How does an antibody get a grip on a small, largely helical surface where greasy side chains sit among polar and charged ones? Covering a hydrophobic group pays, but every polar group that loses its water needs a new partner. That is the problem posed by our target, a repressor protein.

Here is the target sequence: MKLNTEKIRELRLSKGFTQIEVAETIGYTNRNSYSQVETGKREPNLHRLSLLANLYEVTIDELMK

And here is the starting antibody Fv: VH: EVQLVQSGAEVKKPGASVKVSCKASGYTSTSYFMHWVRQAPGQGLEWIGYIIMEDSIITYRRKFQGRVTMTADTSTSTVYMELSSLRSEDTAVYYCARSKIGRPSIIYLDYWGQGTLVTVSS VL: DVQVTQSPSSLSASVGDRVTITCRSSQSFLSSNGKNKASWYLHKPGKAPQLLIYESSKRASGVPDRFSGSGSGTDFTLTISSLQPEDFATYYCQQVYLLRLTFGQGTKVEIK

Predicted starting complex, target first:
Amino acid sequence: MKLNTEKIRELRLSKGFTQIEVAETIGYTNRNSYSQVETGKREPNLHRLSLLANLYEVTIDELMK
Amino acid sequence: EVQLVQSGAEVKKPGASVKVSCKASGYTSTSYFMHWVRQAPGQGLEWIGYIIMEDSIITYRRKFQGRVTMTADTSTSTVYMELSSLRSEDTAVYYCARSKIGRPSIIYLDYWGQGTLVTVSS
Amino acid sequence: DVQVTQSPSSLSASVGDRVTITCRSSQSFLSSNGKNKASWYLHKPGKAPQLLIYESSKRASGVPDRFSGSGSGTDFTLTISSLQPEDFATYYCQQVYLLRLTFGQGTKVEIK
Repeated sequence: MKLNTEKIRELRLSKGFTQIEVAETIGYTNRNSYSQVETGKREPNLHRLSLLANLYEVTIDELMK
Repeated sequence: EVQLVQSGAEVKKPGASVKVSCKASGYTSTSYFMHWVRQAPGQGLEWIGYIIMEDSIITYRRKFQGRVTMTADTSTSTVYMELSSLRSEDTAVYYCARSKIGRPSIIYLDYWGQGTLVTVSS
Repeated sequence: DVQVTQSPSSLSASVGDRVTITCRSSQSFLSSNGKNKASWYLHKPGKAPQLLIYESSKRASGVPDRFSGSGSGTDFTLTISSLQPEDFATYYCQQVYLLRLTFGQGTKVEIK
């Protein structure tokens, strides 16, 4: 299973969050780390995926394709 | 049974640091945040931040950024909160409390430690 | 930067009274996830806070049915249908924004 980066970007935009807000919320110290998730250059670990799913109010499976 | 047992009361001088511990038992920590919350005399509850013990994923309330450090020892199921550059305003009861990692709109603190009084006085 | 405000800050009541406490969040300039939920805690001096209500209306384990919660959006209510002697305490609501918790300032319920 792979990250659905298009869905992940759409979820962020639908909630009105910036990439920096999401990065801070899921515990990244580098503000560019989440932008790399949306481009597919970075894959979060399971706990960060759980935080992201919580923030976007979806299941982890919904973040994958 | 779930238990959160905290270290004992501390008396500190301004400018010092304090490190409070919270030992968790009776549950598997992989699905839970550990939060720290304080209450100064005559004041309400104030959230400080949380840690996920296994990954050391940490979020601090911005007010405490730079003065608070949370750490964990997974072998003893213990979380620590260290507050530095203490001021008289930091006199409070400090609580640890857990919440399940779940839907974001339902984060709630279901079990609390007994509290640790930290007194900062000259 | 969500602010959570409770009303009233204090009240005096007698055993048997119906008590209602409200909790309002600001509409933060930061975007929200659409629907807020509130949690309610009871706090007595010398004791740890105790969870009463989660997800706005669900009672925590062991909480008597005289406690009920309601509300949606930015406005939430805790109701105690018939106040008992053990219910004189300070009550806090709590909301979440961007996985960060904010407590209301508290409502002290005192015996009349």

Binder residues are marked HC for the heavy chain or LC for the light, and unmarked residues belong to the target. Numbering runs sequentially along each chain. Every structure and outcome here is a computed view of the interface, and none is a laboratory measurement. Each design is made from, and compared with, the best so far, which we call the parent.

We begin with HC I52V + LC L99F, in CDR-H2 and CDR-L3. The starting design has no reliable pose, so we cannot say what the old residues touch. Assuming the binder acquires this pair, the complex is predicted to be less stable. The pose stays uncertain, so contacts cannot tell us whether the smaller valine or the bulkier phenylalanine is responsible. We keep the parent.

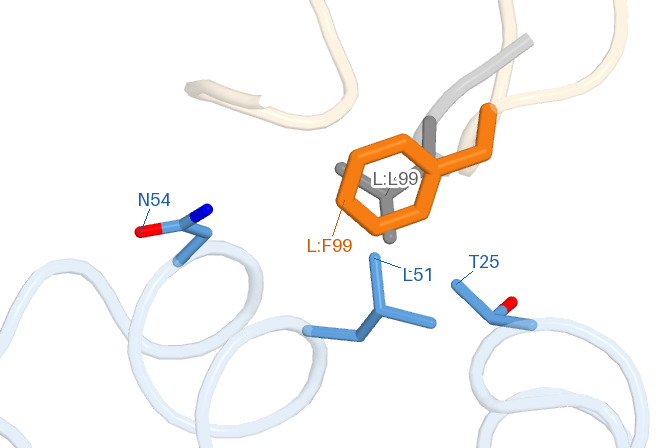
LC L99F beside target T25, L51 and N54, with the old side chain gray, the new one orange and the target's residues blue. Dashes in these pictures mark polar contacts in a single prediction; the text goes by what most predictions agree on, which may be fewer bonds.

Next is HC T30S in CDR-H1, again with no trustworthy contacts for the old residue. If the binder takes on this edit, its engagement is expected to be enhanced. A pose now emerges, with a backbone hydrogen bond linking HC S30 and target H47. Losing threonine's branching methyl may let the loop settle against the helix. This becomes the parent.

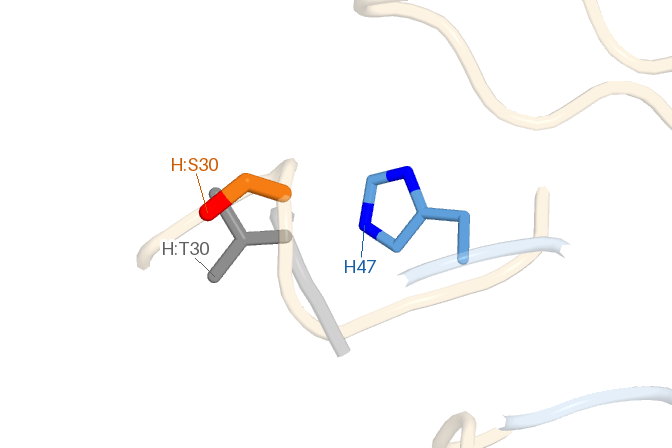
HC T30S with target H47.

Now consider HC I106G in CDR-H3, where the isoleucine only grazes target N54. Predicted binding improves, and the edit is carried forward. Glycine makes no lasting contact, so the contacts do not explain the gain. Perhaps shedding a bulky side chain frees the loop to fit better.

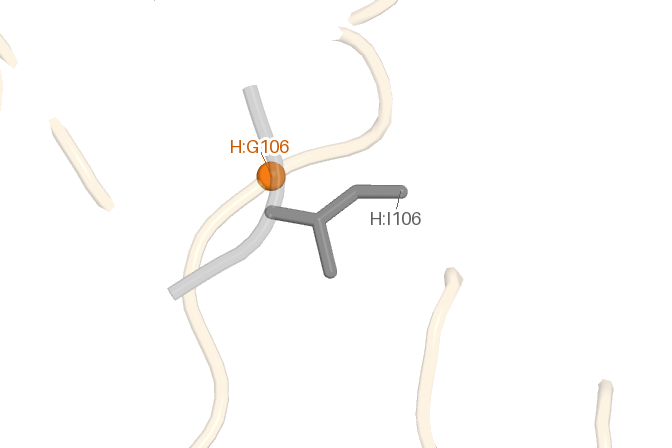
HC I106G, with no target residue near enough to draw.

HC F33Y adds a hydroxyl to a CDR-H1 ring that rests on target L51. With this edit, the modelled complex is less stable, and the parent stays. The tyrosine still meets L51 and even gains a hydrogen bond to N54. That bond may not repay the cost of stripping water from the hydroxyl and making room for it.

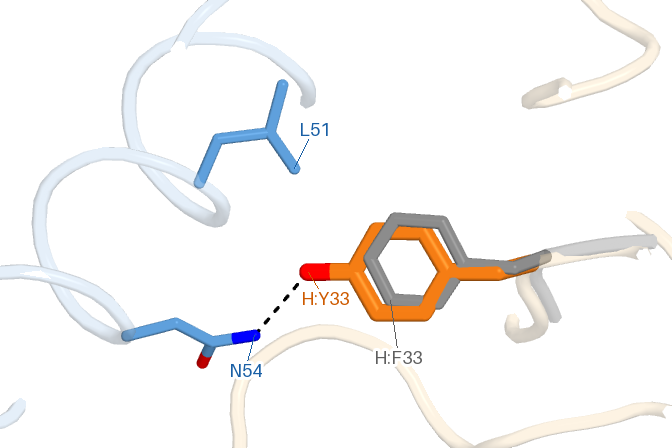
HC F33Y with target L51 and N54.

LC K35N replaces a CDR-L1 lysine that lies against target E57. If the binder takes it on, engagement is predicted to be preserved. The shorter, neutral asparagine hardly reaches E57, which suggests that the lysine's contact contributes little. A tie leaves the parent in place.

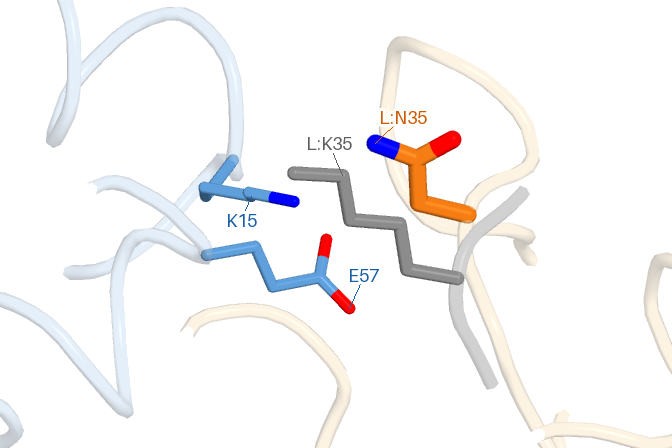
LC K35N with target K15 and E57.

In the same loop, LC L30T changes a leucine that brushes target S14. Here computed binding holds. Threonine has no persistent partner on the target, so this position is probably peripheral. We stay with the parent.

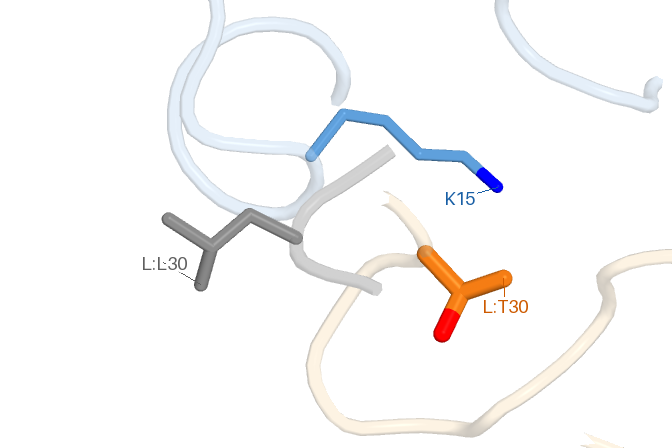
LC L30T with target K15.

LC S31R puts a long, positive side chain where a CDR-L1 serine sits against target F17. Assuming the binder acquires it, the complex is expected to be as stable as before. Arginine keeps the F17 contact and adds a salt bridge to E21. An exposed ion pair competes with water and restrains a flexible side chain, which may cancel its benefit. The edit is not kept.

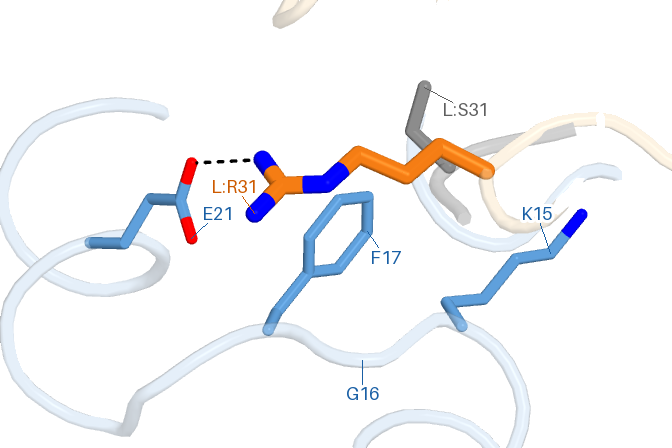
LC S31R with target K15, G16, F17 and E21.

Take HC E54Q + LC S32A. The CDR-H2 glutamate skims target H47, while the CDR-L1 serine lightly meets K15 and E57. With both edits, modelled engagement is preserved. Glutamine skims H47 as before, and alanine makes no regular contact. Neither the charge nor the hydroxyl seems to matter much, and the parent is unchanged.

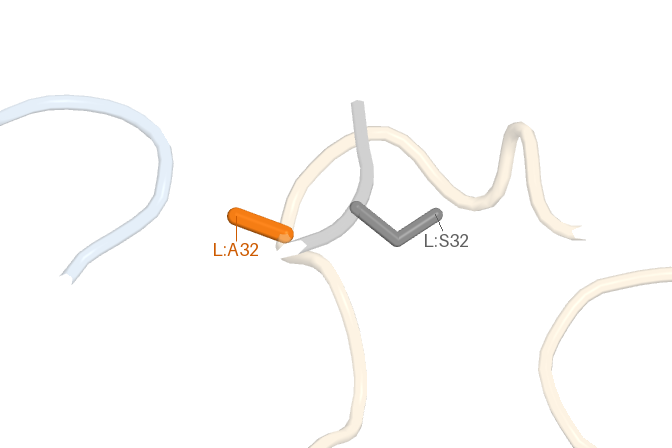
LC S32A, with the old binder laid onto the new pose and no target residue close enough to draw.

In HC S30M + LC L98V, we change the serine with the backbone bond to target H47 and a CDR-L3 leucine that leans on F17. Predicted binding worsens sharply, and the binder can no longer be placed reliably. Methionine may crowd a spot that suits serine better than threonine, or valine may be too short to cover F17. We cannot separate the two, and neither is kept.

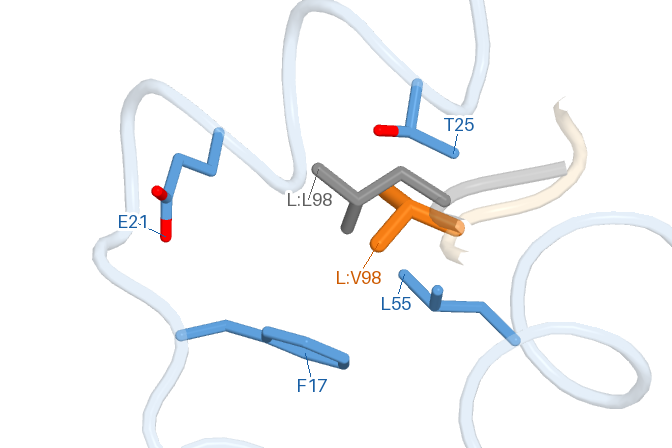
LC L98V with target F17, E21, T25 and L55.

LC N33Q lengthens a CDR-L1 amide that rests against target K15. Given this edit, the computed complex is about as stable as the parent's. Glutamine makes only glancing contact with K15 and F17, so this edge of the site appears to accept either length. The parent stands.

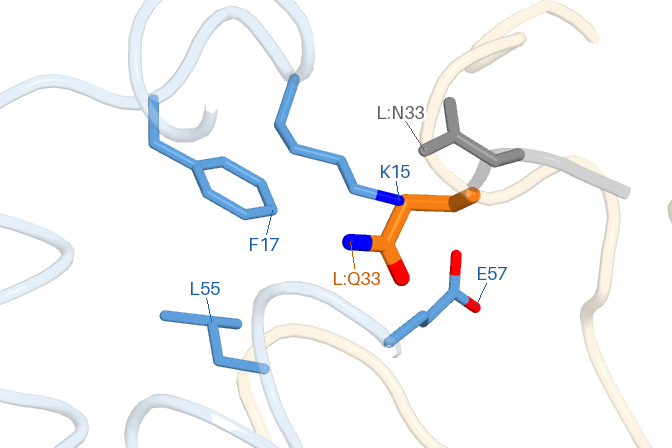
LC N33Q with target K15, F17, L55 and E57, the old binder laid onto the new pose.

LC L99S changes a CDR-L3 leucine that nestles among target T25, L51, N54 and L55. If the binder takes on serine, its engagement is expected to be severely impaired. No dependable pose remains. Leucine presumably fills a largely hydrophobic hollow between helices, which a small polar side chain would leave empty. We keep the leucine.

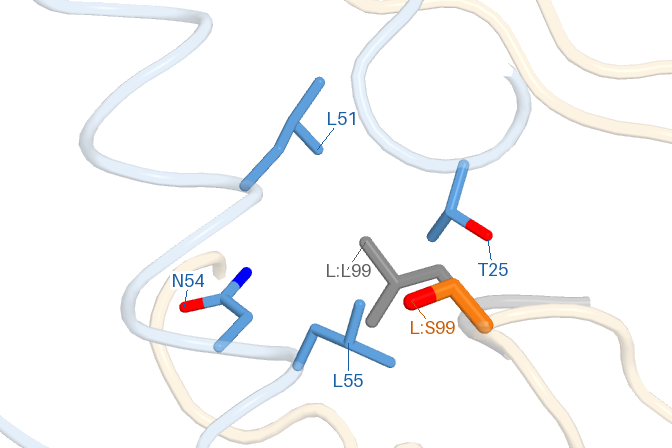
LC L99S with target T25, L51, N54 and L55.

LC L99E replaces that same leucine, amid the same neighbours, with a side chain longer than serine and negatively charged. Modelled binding worsens greatly, again without a settled pose. Reach alone is evidently not enough, and burying a carboxylate beside target L51 and L55 is probably costly. The parent stays.

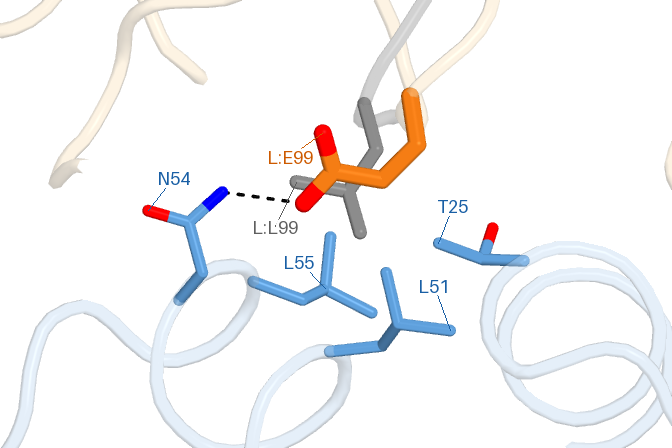
LC L99E with target T25, L51, N54 and L55.

HC I101L + HC G102P takes us to CDR-H3, where the isoleucine grazes target H47 and S50 and the glycine has a backbone hydrogen bond with N54. Assuming the binder acquires both, the complex is predicted to be far less stable. Leucine now presses on H47 and proline on N54, but the hydrogen bond is gone, as is the contact between HC I52 and L51. Proline has no amide hydrogen and stiffens the loop, making it a plausible cause, though leucine may share the blame. Both edits are dropped.

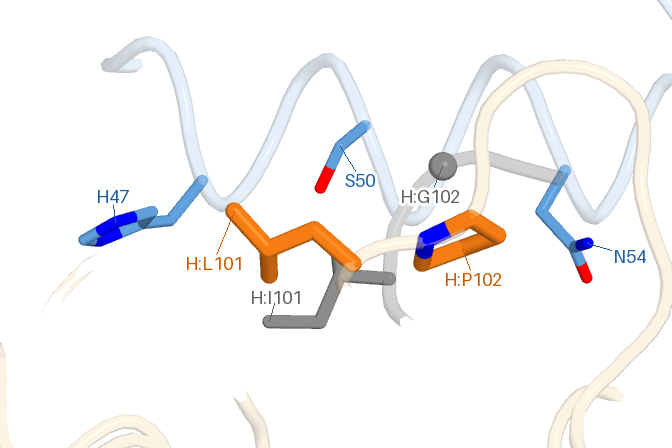
HC I101L + HC G102P with target H47, S50 and N54.

With HC I57D + LC R100H, we alter a CDR-H2 isoleucine lying along target R48 and a CDR-L3 arginine that forms a salt bridge with E24. If the binder takes these on, computed engagement is badly impaired, and the pose becomes uncertain. Aspartate might seem a natural partner for R48, but it gives up nonpolar packing, while histidine is short and mostly neutral, a poor substitute opposite E24. Either could explain the result, and we retain the parent.

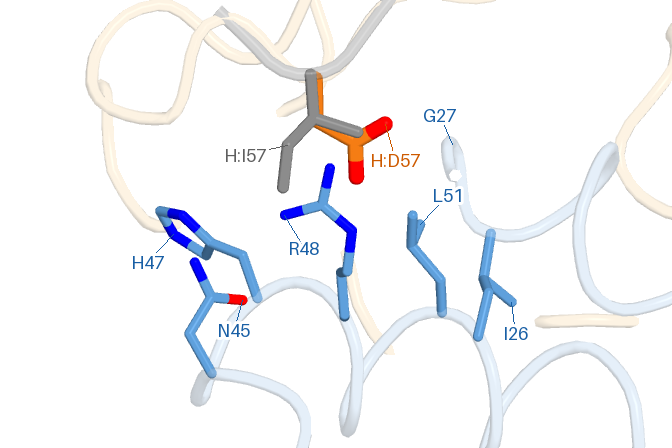
HC I57D laid onto the earlier design's pose, with target I26, G27, N45, H47, R48 and L51.

HC G102T + LC K37R changes the glycine bonded to target N54 and a CDR-L1 lysine with no consistent target contact. For this pair, predicted binding improves greatly, and we have a new parent. Threonine only brushes S50, while arginine hydrogen-bonds to the backbone and side chain of N54 and lies against E57 in a salt bridge. Its broad guanidinium group can bridge acceptors in a way lysine cannot easily match. That is an attractive explanation, although the threonine's share is not isolated.

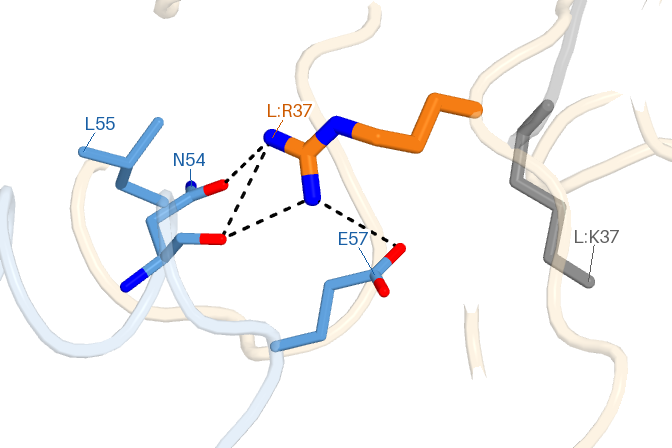
LC K37R with target N54, L55 and E57.

HC I101S + LC R37Y replaces that arginine, along with the CDR-H3 isoleucine, which in this parent has a backbone hydrogen bond with target N54. With these edits, the complex is expected to be much less stable. Serine scarcely reaches N54, tyrosine finds no lasting partner, and the bond between HC S30 and H47 disappears too. Losing the polar network around N54 and E57 probably loosens the wider interface, though either edit could contribute. Neither goes forward.

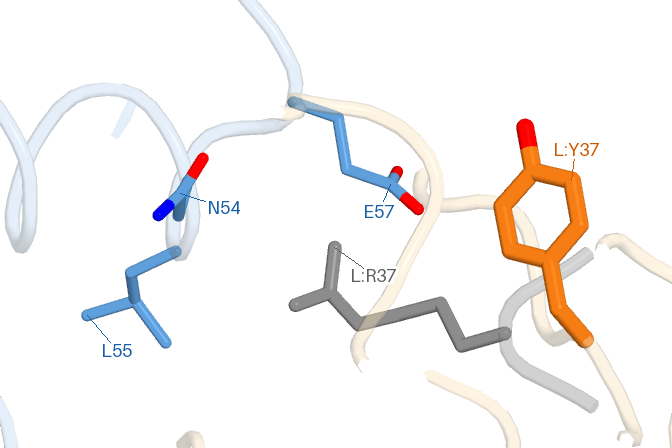
LC R37Y with target N54, L55 and E57.

LC S31E revisits a CDR-L1 serine, which now hydrogen-bonds to target E57. If the binder takes on glutamate, its engagement is predicted to be strongly impaired. The new side chain just grazes K15, and LC R37 loses its hydrogen bonds to N54. Since arginine is tolerated here in an earlier parent, charge is a likelier cause than size: repulsion from E57 may displace the loop. Serine stays.

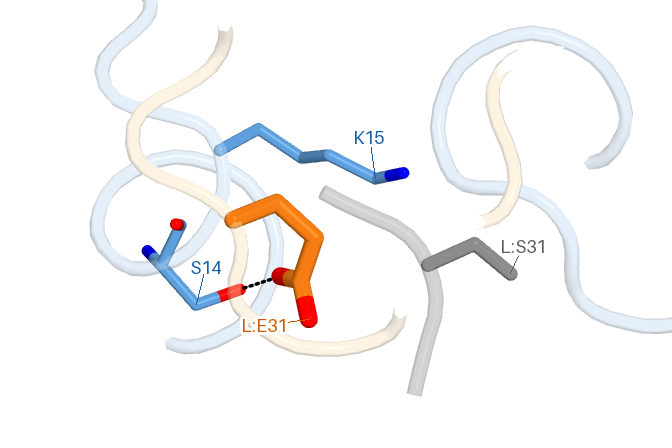
LC S31E with target S14 and K15, the old binder laid onto the new pose.

HC F33L + HC Y50W changes the CDR-H1 phenylalanine resting on target L51 and a CDR-H2 tyrosine in faint contact with T25 and L51. Modelled binding improves, and both edits are kept. Tryptophan now covers L51 while leucine only skims it, and HC I101 settles against S50 and L51. One side chain shrinking as the other grows may give a snugger fit, but neither can be credited alone.

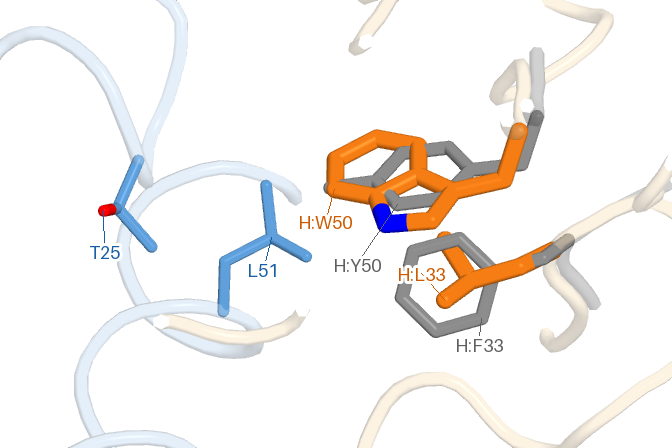
HC F33L + HC Y50W with target T25 and L51.

That design is the best of the series, with a confidently modelled interface and predicted binding far better than the start's. It carries HC T30S + HC F33L + HC Y50W + HC G102T + HC I106G + LC K37R.

Its sequence is: VH: EVQLVQSGAEVKKPGASVKVSCKASGYTSSSYLMHWVRQAPGQGLEWIGWIIMEDSIITYRRKFQGRVTMTADTSTSTVYMELSSLRSEDTAVYYCARSKITRPSGIYLDYWGQGTLVTVSS VL: DVQVTQSPSSLSASVGDRVTITCRSSQSFLSSNGKNRASWYLHKPGKAPQLLIYESSKRASGVPDRFSGSGSGTDFTLTISSLQPEDFATYYCQQVYLLRLTFGQGTKVEIK

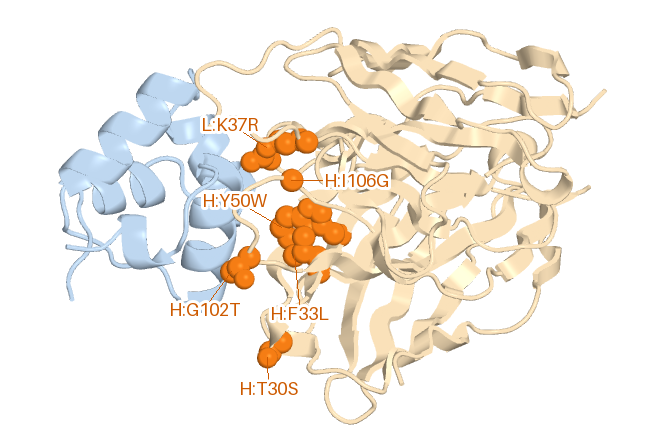
The whole final complex, with the target pale blue, the binder pale orange and the side chains that differ from the start as orange spheres.

So what does this target want? The predictions favor a hydrophobic centre around target L51, with leucine at LC 99 reaching T25, L51, N54 and L55, and with HC W50, HC I52 and HC I101 closing around L51. Beside it they favor arginine at LC 37, which in the best design bonds to the backbone of N54 and L55 and pairs with E57, while HC I101 keeps a backbone bond with N54. Small residues suit HC 30 and HC 106, and threonine is accepted at HC 102. On the flanks, LC Y97 and LC L98 cover F17, HC I57 lies along R48, and HC D55 hydrogen-bonds to N45 and H47, although none of these is tested alone.

The predictions disfavor a polar or charged residue at LC 99, an acid at LC 31 near target E57, and tyrosine at HC 33. Paired edits also counsel caution with proline at HC 102 and with giving up HC I57 or LC R100. Much of the CDR-L1 rim tolerates change without reward, so the advice is to keep the centre snug and nonpolar, satisfy N54 and E57, and not count on an extra polar contact to help by itself.